# A minibinder against an antirepressor protein

The target, an antirepressor protein or one domain of it: MAPDQQQVLLIEGYNALAAKVKRLEEEYPIMPRQNQQLNRFRLFRIIDVLGGKDSNAYKNKHVRAKVQRAFAKDYKEFFEVDIYANTPRGSYKKALGFISDWLPSFEVGAEIRELNKKEI

The starting binder, 65 residues long: QKMLTIAEVYARASGAELQQIKSIYGERAYRRAERRIRAQGPQISEDEADNILYEVQLEAEEELQ

A model of the two together, with the target as the first chain:
């Protein structure tokens, strides 16, 4: 085998191994620091969905718990995980987007809006 | 909803989140979460465990201010 053909095969082998290593790393759980960041984003997103810390919906513990449970269910179903810490490492940016864009069901959203109305 | 024994809570997602709470917010927050989970009885739903962990984290974040 000529030397330049040997270099091509070595480069191709290296690239295949590197791609396999990358796929394995992306399936590994997020790092503890990443999980900490996602946890804080989840905390604050749920506050925002309820209308902020001063909102009637946030102050209502039952509605707040209902929203948190709905979020947990939707997140865990979407990422196919039983625990937040098992979010795939390659999915970290997708997890940020999911949290940022998450809204409760229409029914729960209507309940939030009704509580947050400033009327008698 | 899925019911978990206390041993299962420590072995699953809630156990990992409990250690994260201890790491971020300290021993006091960790013990608060543990007490509330144990107070639910010999079994707890996954949803209720998650909600307790969420509520303890809210309280701990406010205490950091």
């Amino acid at each position: 085998m000529a030397p330049d053909q040997q270099q091509v095969l070595l480069i191709e082998g290296y690239n295949a191994l590197a791609a396999k290593v990358k796929r394995l790393e992306e399936e590994y759980p997020i790092m503890p620091r990443q999980n900490q960041q996602l946890n804080r984003f989840r905390l604050f997103r749920i506050i925002d969905v309820l209308g902020g810390k001063d909102s009637n919906a946030y102050k209502n513990k039952h509605v707040r718990a209902k929203v948190q449970r709905a979020f947990a269910k939707d997140y865990k179903e979407f990422f196919e995980v039983d625990i937040y810490a098992n979010t795939p490492r390659g999915s970290y940016k997708k997890a940020l987007g999911f949290i940022s864009d998450w809204l409760p069901s229409f029914e729960v959203g209507a309940e939030i809006r009704e509580l947050n109305k400033k009327e008698i | 909803q899925k019911m978990l024994t206390i041993a299962e809570v420590y072995a699953r997602a809630s156990g990992a989140e409990l250690q994260q709470i201890k790491s971020i917010y300290g021993e006091r927050a960790y013990r608060r979460a543990e007490r509330r989970i144990r107070a639910q009885g010999p079994q707890i739903s996954e949803d209720e465990a998650d909600n307790i962990l969420y509520e303890v984290q809210l309280e701990a974040e406010e205490e950091l201010q």

The site was mostly helical. On the target, a hydrophobic patch formed by Leu43, Ile46 and Ile47 lay among basic residues such as Arg40, Arg64 and Arg69. The binder laid helix 4 across this patch, while helix 2 reached the target's Gln36, Ile83 and Tyr84.

All structures and binding outcomes here were computed, and none was measured. Each mutant was compared with its parent, the best design up to that point.

## The polar edges of the site

The first mutant, with aspartate in place of Asn51 on binder helix 4, ranked worse. Asn51 had rested against the target's Ala65 and hydrogen-bonded to its Gln68. The aspartate formed a salt bridge with the target's Arg69 instead, and the binder shifted. Its Glu17 gained a bridge to the target's Lys76, but its Glu48 and Arg12 lost theirs to Arg69 and Asp82. The new charge may have merely displaced an existing partner.

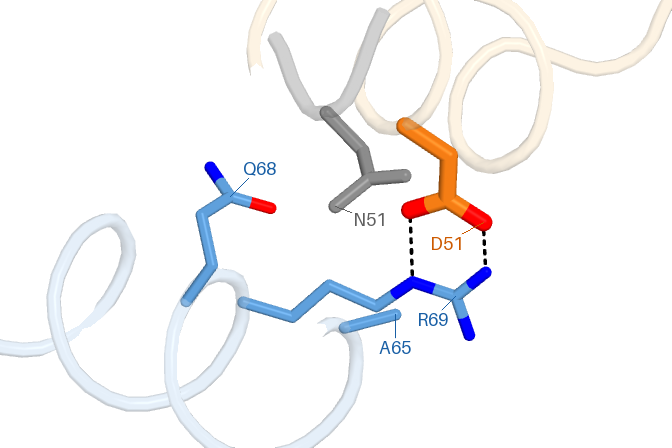
Aspartate in place of Asn51 near the target's Ala65, Gln68 and Arg69, with the old side chain gray, the new one orange and target residues blue. Each close-up shows one of several predicted models, with close polar atoms joined by dashes; only those that persist from model to model count as bonds in the text.

Serine in place of Ala13, leucine in place of Ile24 and lysine in place of Glu61 together came out far behind in the prediction. The original residues had met the target's Ile83, Gln36 and Arg40, respectively, and the mutant could not be placed reliably. Lysine facing arginine suggested repulsion, though no change was tested alone here.

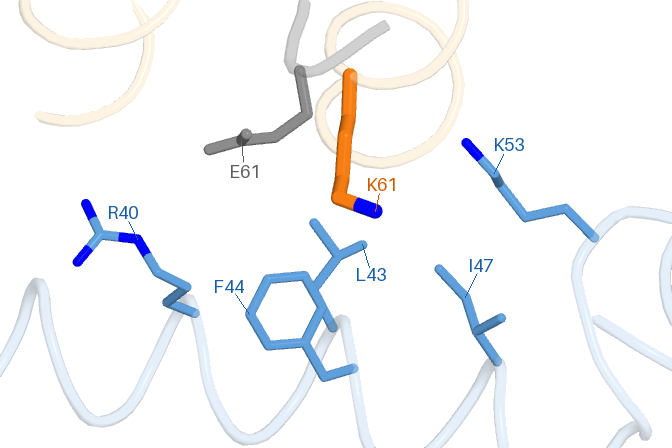
Lysine in place of Glu61, with the target's Arg40, Leu43, Phe44, Ile47 and Lys53.

Asparagine in place of Glu17, on helix 2, was predicted to diminish binding sharply. The glutamate had leaned on the target's Tyr84, whereas the shorter, neutral asparagine hydrogen-bonded to its Asn35. The binder's Arg12 and Asn51 also lost their bonds to the target's Asp82 and Gln68. Length or negative charge probably helped seat the binder on this basic surface.

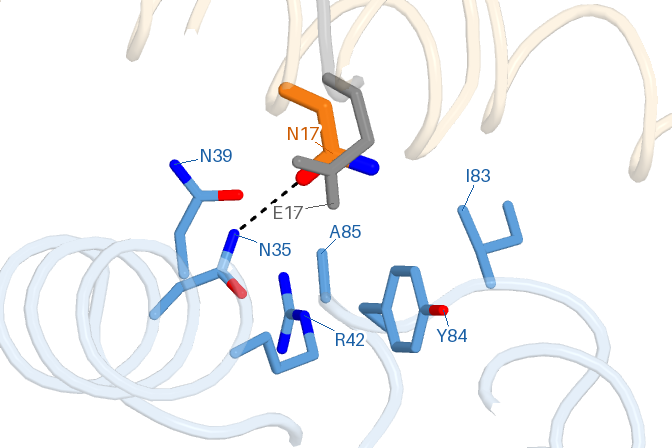
Asparagine in place of Glu17, with the target's Asn35, Asn39, Arg42 and Tyr84 among the residues drawn.

## The hydrophobic centre

With alanine in place of Glu48 and phenylalanine in place of Leu58, the next mutant ranked about level with the parent. Alanine gave up the salt bridge to the target's Arg69. Phenylalanine kept leucine's contacts with the target's Leu43 and Ile47 and also reached Ile46, Tyr58 and Arg64. Hydrogen bonds appeared elsewhere, while the binder's Glu62 lost its bridge to the target's Lys53. Gains and losses may have cancelled.

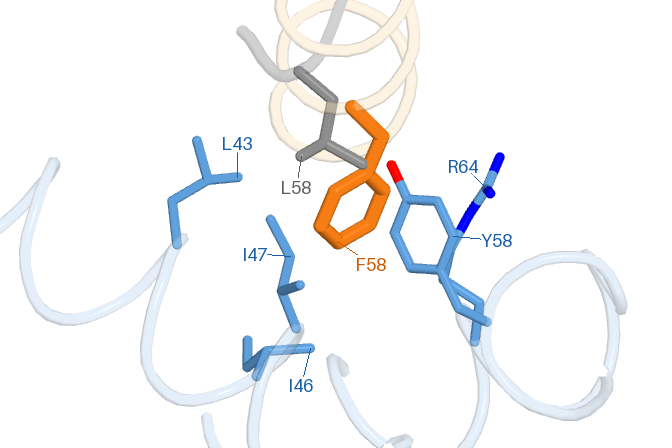
Phenylalanine in place of Leu58, with the target's Leu43, Ile46, Ile47, Tyr58 and Arg64.

Phenylalanine in place of Tyr54 was predicted to boost binding, and this mutant became the parent. Both rings sat against the target's Leu43, Ile46, Arg64 and Gln68, and the bridge from the binder's Glu62 to the target's Lys53 was lost, so the contacts did not explain the gain. Tyrosine's hydroxyl was the likely difference, since a polar group is costly to bury without a good partner.

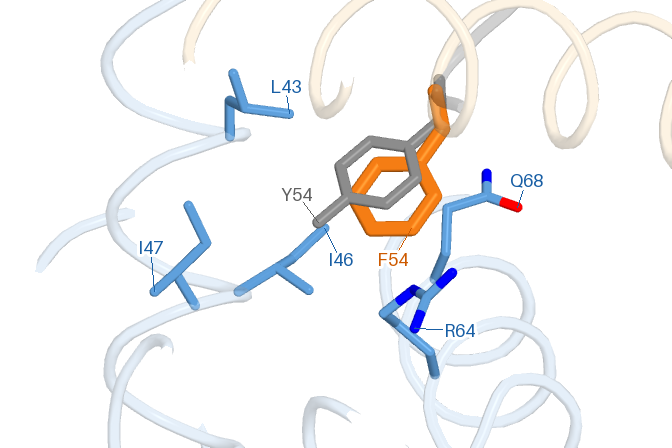
Phenylalanine in place of Tyr54, with the target's Leu43, Ile46, Ile47, Arg64 and Gln68.

## Helix 2 and the rim

Aspartate in place of Ser23 left predicted binding essentially unchanged. Either side chain only grazed the target's Gln36, so the added charge apparently had little to act on.

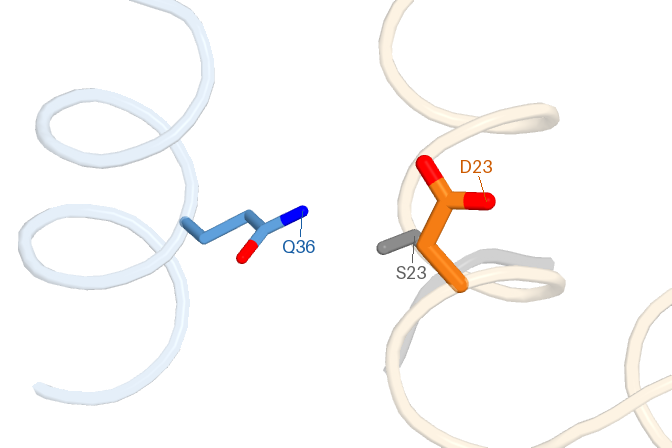
Aspartate in place of Ser23, beside the target's Gln36.

A mutant with tyrosine in place of Glu46, early in helix 4, also ranked alongside the parent. Glutamate had scarcely reached the target's Asp82, while the ring lay against both Asp82 and Ile83. The binder's Asn51 also met the target's Arg69, yet the extra contact brought no evident benefit.

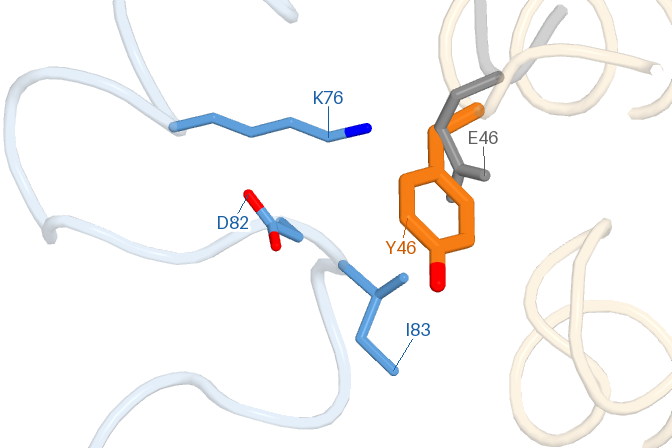
Tyrosine in place of Glu46, with the target's Lys76, Asp82 and Ile83.

Alanine in place of Gln20 came out ahead in the prediction and was carried forward. Glutamine had hydrogen-bonded to the backbone of the target's Pro32 and touched its Asn35 and Gln36; alanine kept only the Gln36 contact. The binder's Ser23 and Asn51 now rested on the target's Gln36 and Arg69, although its Glu17 lost a backbone bond to the target's Ala85. A small, helix-favoring residue may have let helix 2 settle more comfortably.

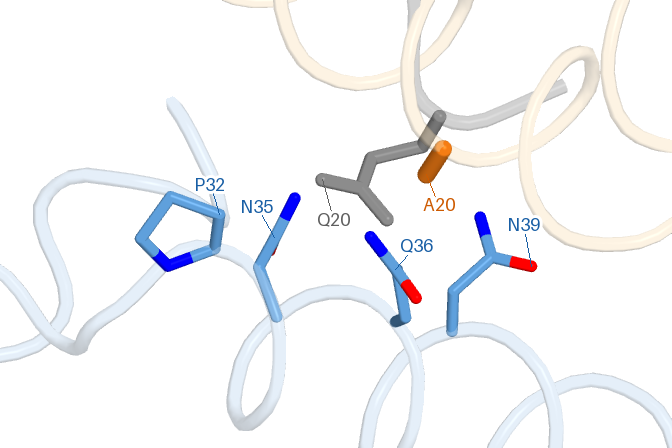
Alanine in place of Gln20, with the target's Pro32, Asn35, Gln36 and Asn39.

Glutamate in place of that new Ala20 ranked worse. It hydrogen-bonded to the target's Asn35, but the binder's Glu17 lost its interactions with the target's Asn35, Asn39 and Arg42. Like glutamine, this longer side chain made a bond of its own yet trailed alanine, perhaps by crowding its neighbours.

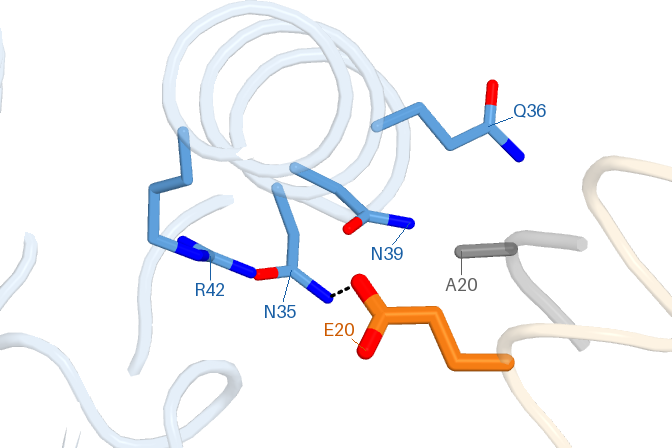
Glutamate in place of Ala20, with the target's Asn35, Gln36, Asn39 and Arg42.

Glutamate in place of Arg12, in the loop before helix 2, made no real difference to predicted binding. The salt bridge with the target's Asp82 gave way to a faint contact with its Ile83. Since even reversing the charge was tolerated, that bridge probably contributed little.

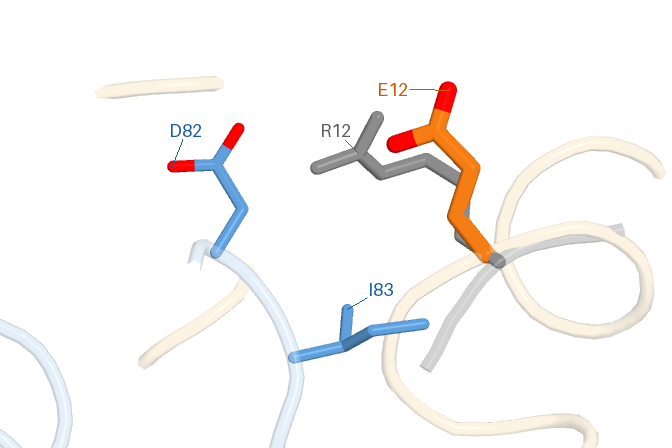
Glutamate in place of Arg12, with the target's Asp82 and Ile83.

## The first turns of helices 2 and 4

Proline in place of Ser14, together with methionine in place of Asp50, ranked better and gave the next parent. Position 14 had no lasting target contact before or after. Methionine abandoned aspartate's bridge to the target's Lys76 and only brushed its Gln68. The binder's Glu62 regained the target's Lys53, while its Arg12, Ala13 and Glu17 each lost a contact. These shifts did not account for the gain. Proline can stabilize the start of a helix, but neither change was isolated.

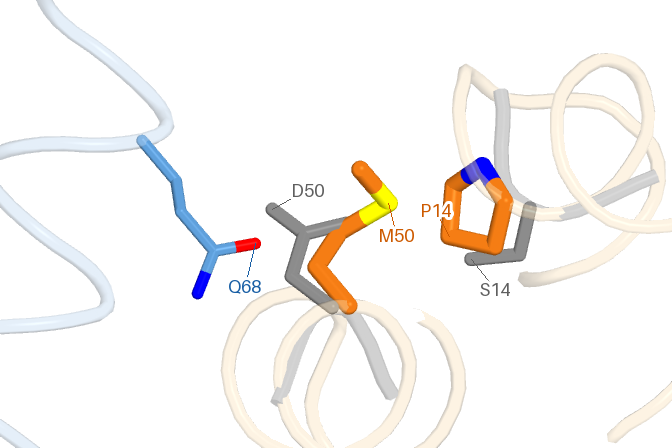
Methionine in place of Asp50 and proline in place of Ser14, with the target's Gln68 and the old binder laid onto the new pose.

The next mutant combined alanine in place of Gln40, threonine in place of Asp47 and aspartate in place of Asn51. It was predicted to boost binding, and all three changes were kept. Binder position 40, on helix 3, made no steady contact. Asp47 had touched the target's Ala65 and bridged to its Arg69, whereas threonine simply lay against Arg69. Asp51 took up that bridge and kept the hydrogen bond to the target's Gln68, giving up asparagine's bonds to Lys61 and Arg64. The binder's Glu55 and Leu58 now packed against those two residues, respectively.

Asp51 had ranked worse by itself in the starting design. Removing a neighbouring acid may have freed the target's Arg69 for it, though the parent had changed in other ways too.

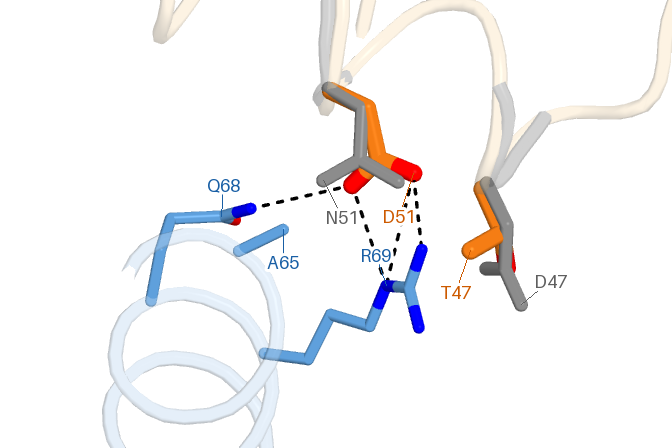
Aspartate in place of Asn51 and threonine in place of Asp47, with the target's Ala65, Gln68 and Arg69 and the old binder laid onto the new pose.

## Along the two contact helices

Leucine in place of Ile24 came out even in the prediction. Both isomers nestled against the target's Gln36, Asn39 and Arg40. This tolerance pointed to Ser13 or Lys61 as likelier causes of the earlier triple mutant's poor showing.

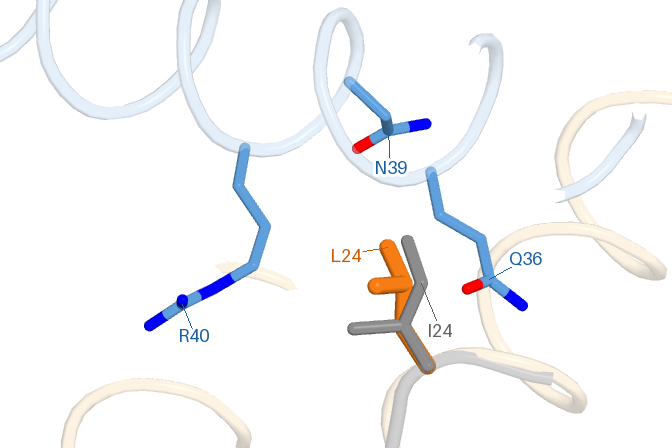
Leucine in place of Ile24, with the target's Gln36, Asn39 and Arg40.

Tyrosine in place of Phe54 ranked far worse. The ring still met the target's Leu43, Arg64 and Gln68 but lost Ile46. The binder's Glu17 gained contact with the target's Tyr84, while its Asp51 lost the bond to Gln68. Phenylalanine had now led in two backgrounds, supporting the idea that the hydroxyl suited this pocket poorly.

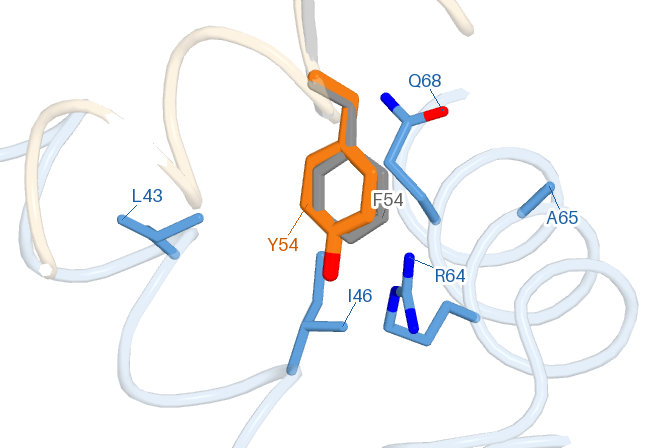
Tyrosine in place of Phe54, with the target's Leu43, Ile46, Arg64, Ala65 and Gln68.

Combining serine in place of Ala13, tyrosine in place of Phe54 and lysine in place of Glu61 was predicted to diminish binding greatly. No dependable binding arrangement emerged. In the parent, Ala13 had been peripheral, while Glu61 bridged to the target's Arg40 and lay against its Leu43 and Phe44. Tyrosine alone had already been very costly, so the other changes could not be judged.

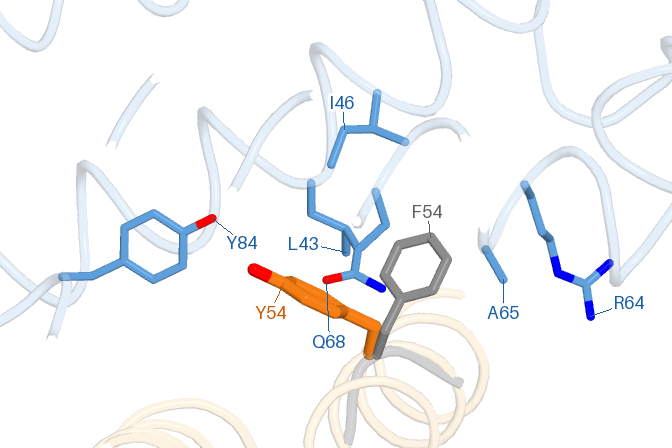
Tyrosine in place of Phe54, with the mutant laid onto the parent's pose beside target residues including Leu43, Ile46, Arg64 and Gln68.

Glutamine in place of Ile24, glutamine in place of Glu55 and arginine in place of Glu61 came out far behind in the prediction, with the binder's placement again uncertain. The changes made a hydrophobic contact polar and removed the acids paired with the target's Arg64 and Arg40. Every mutant with a positive charge at binder position 61 had fared badly, though always alongside other changes.

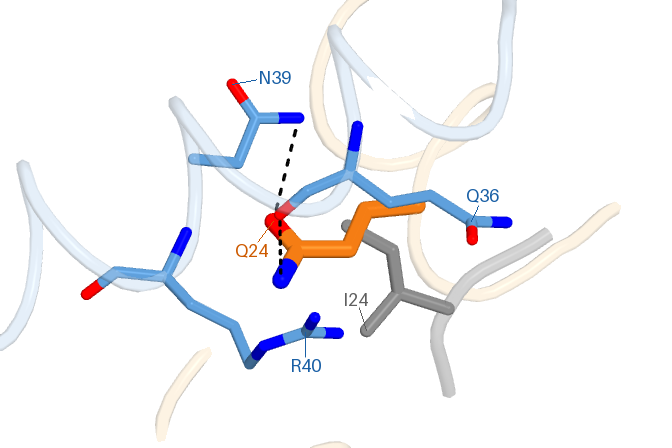
Glutamine in place of Ile24, with the target's Gln36, Asn39 and Arg40.

For isoleucine in place of Thr47, the ranking hardly moved. Both branched side chains lay against the target's Arg69, suggesting that threonine's hydroxyl was dispensable.

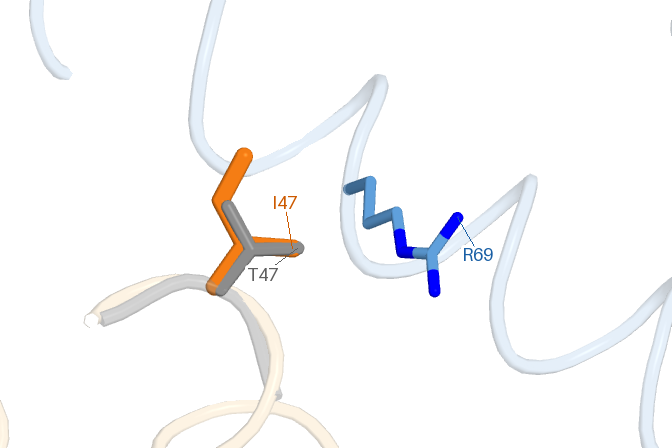
Isoleucine in place of Thr47, beside the target's Arg69.

A mutant with phenylalanine in place of Ala13, glutamate in place of Ala16 and proline in place of Leu58 ranked far worse. Its position on the target could not be settled. Both alanines had skimmed the target's Ile83, while Leu58 had packed against its Leu43, Ile47, Tyr58 and Arg64. Proline within helix 4 could have disrupted both helix and packing, but the enlarged residues on helix 2 may also have contributed.

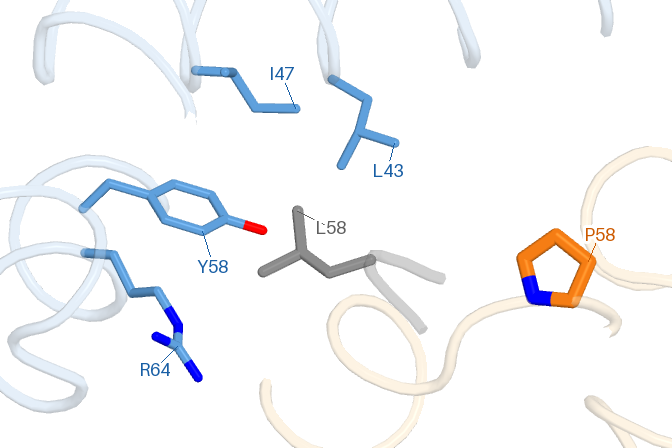
Proline in place of Leu58, with the target's Leu43, Ile47, Tyr58 and Arg64 and the mutant laid onto the parent's pose.

## The interface as a whole

The best design carried Pro14, Ala20, Ala40, Thr47, Met50, Asp51 and Phe54. It ranked far better than the start, and its interface was predicted with confidence.

Its sequence: QKMLTIAEVYARAPGAELQAIKSIYGERAYRRAERRIRAAGPQISETEAMDILFEVQLEAEEELQ

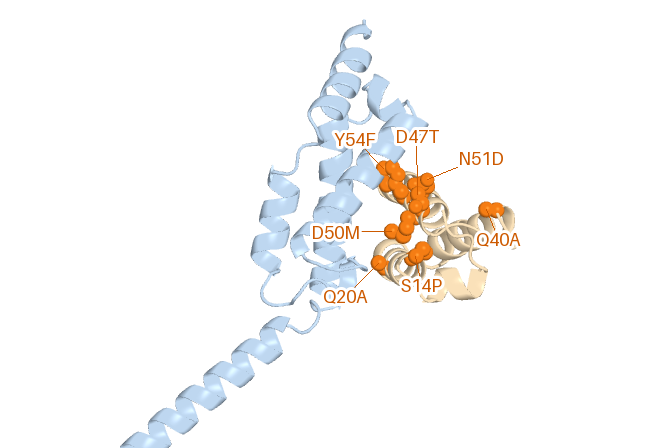
The final complex, with the target pale blue, the binder pale orange and side chains that differ from the start as orange spheres.

The predictions favored a hydrophobic centre on binder helix 4, with Phe54 and Leu58 covering the target's Leu43, Ile46 and Ile47. Acids surrounded it: the binder's Asp51, Glu55, Glu61 and Glu62 paired with the target's Arg69, Arg64, Arg40 and Lys53, respectively. Asp51 was favored only in a later background that included a neutral residue at 47. On helix 2, the predictions favored Glu17 facing the target's Asn39 and Arg42, a small residue at 20, and isoleucine or leucine at 24.

The clearest changes to avoid were tyrosine at binder position 54, asparagine at 17 and a long polar side chain at 20. A positive charge at 61 and proline at 58 also looked unfavorable, although both were seen only in combinations.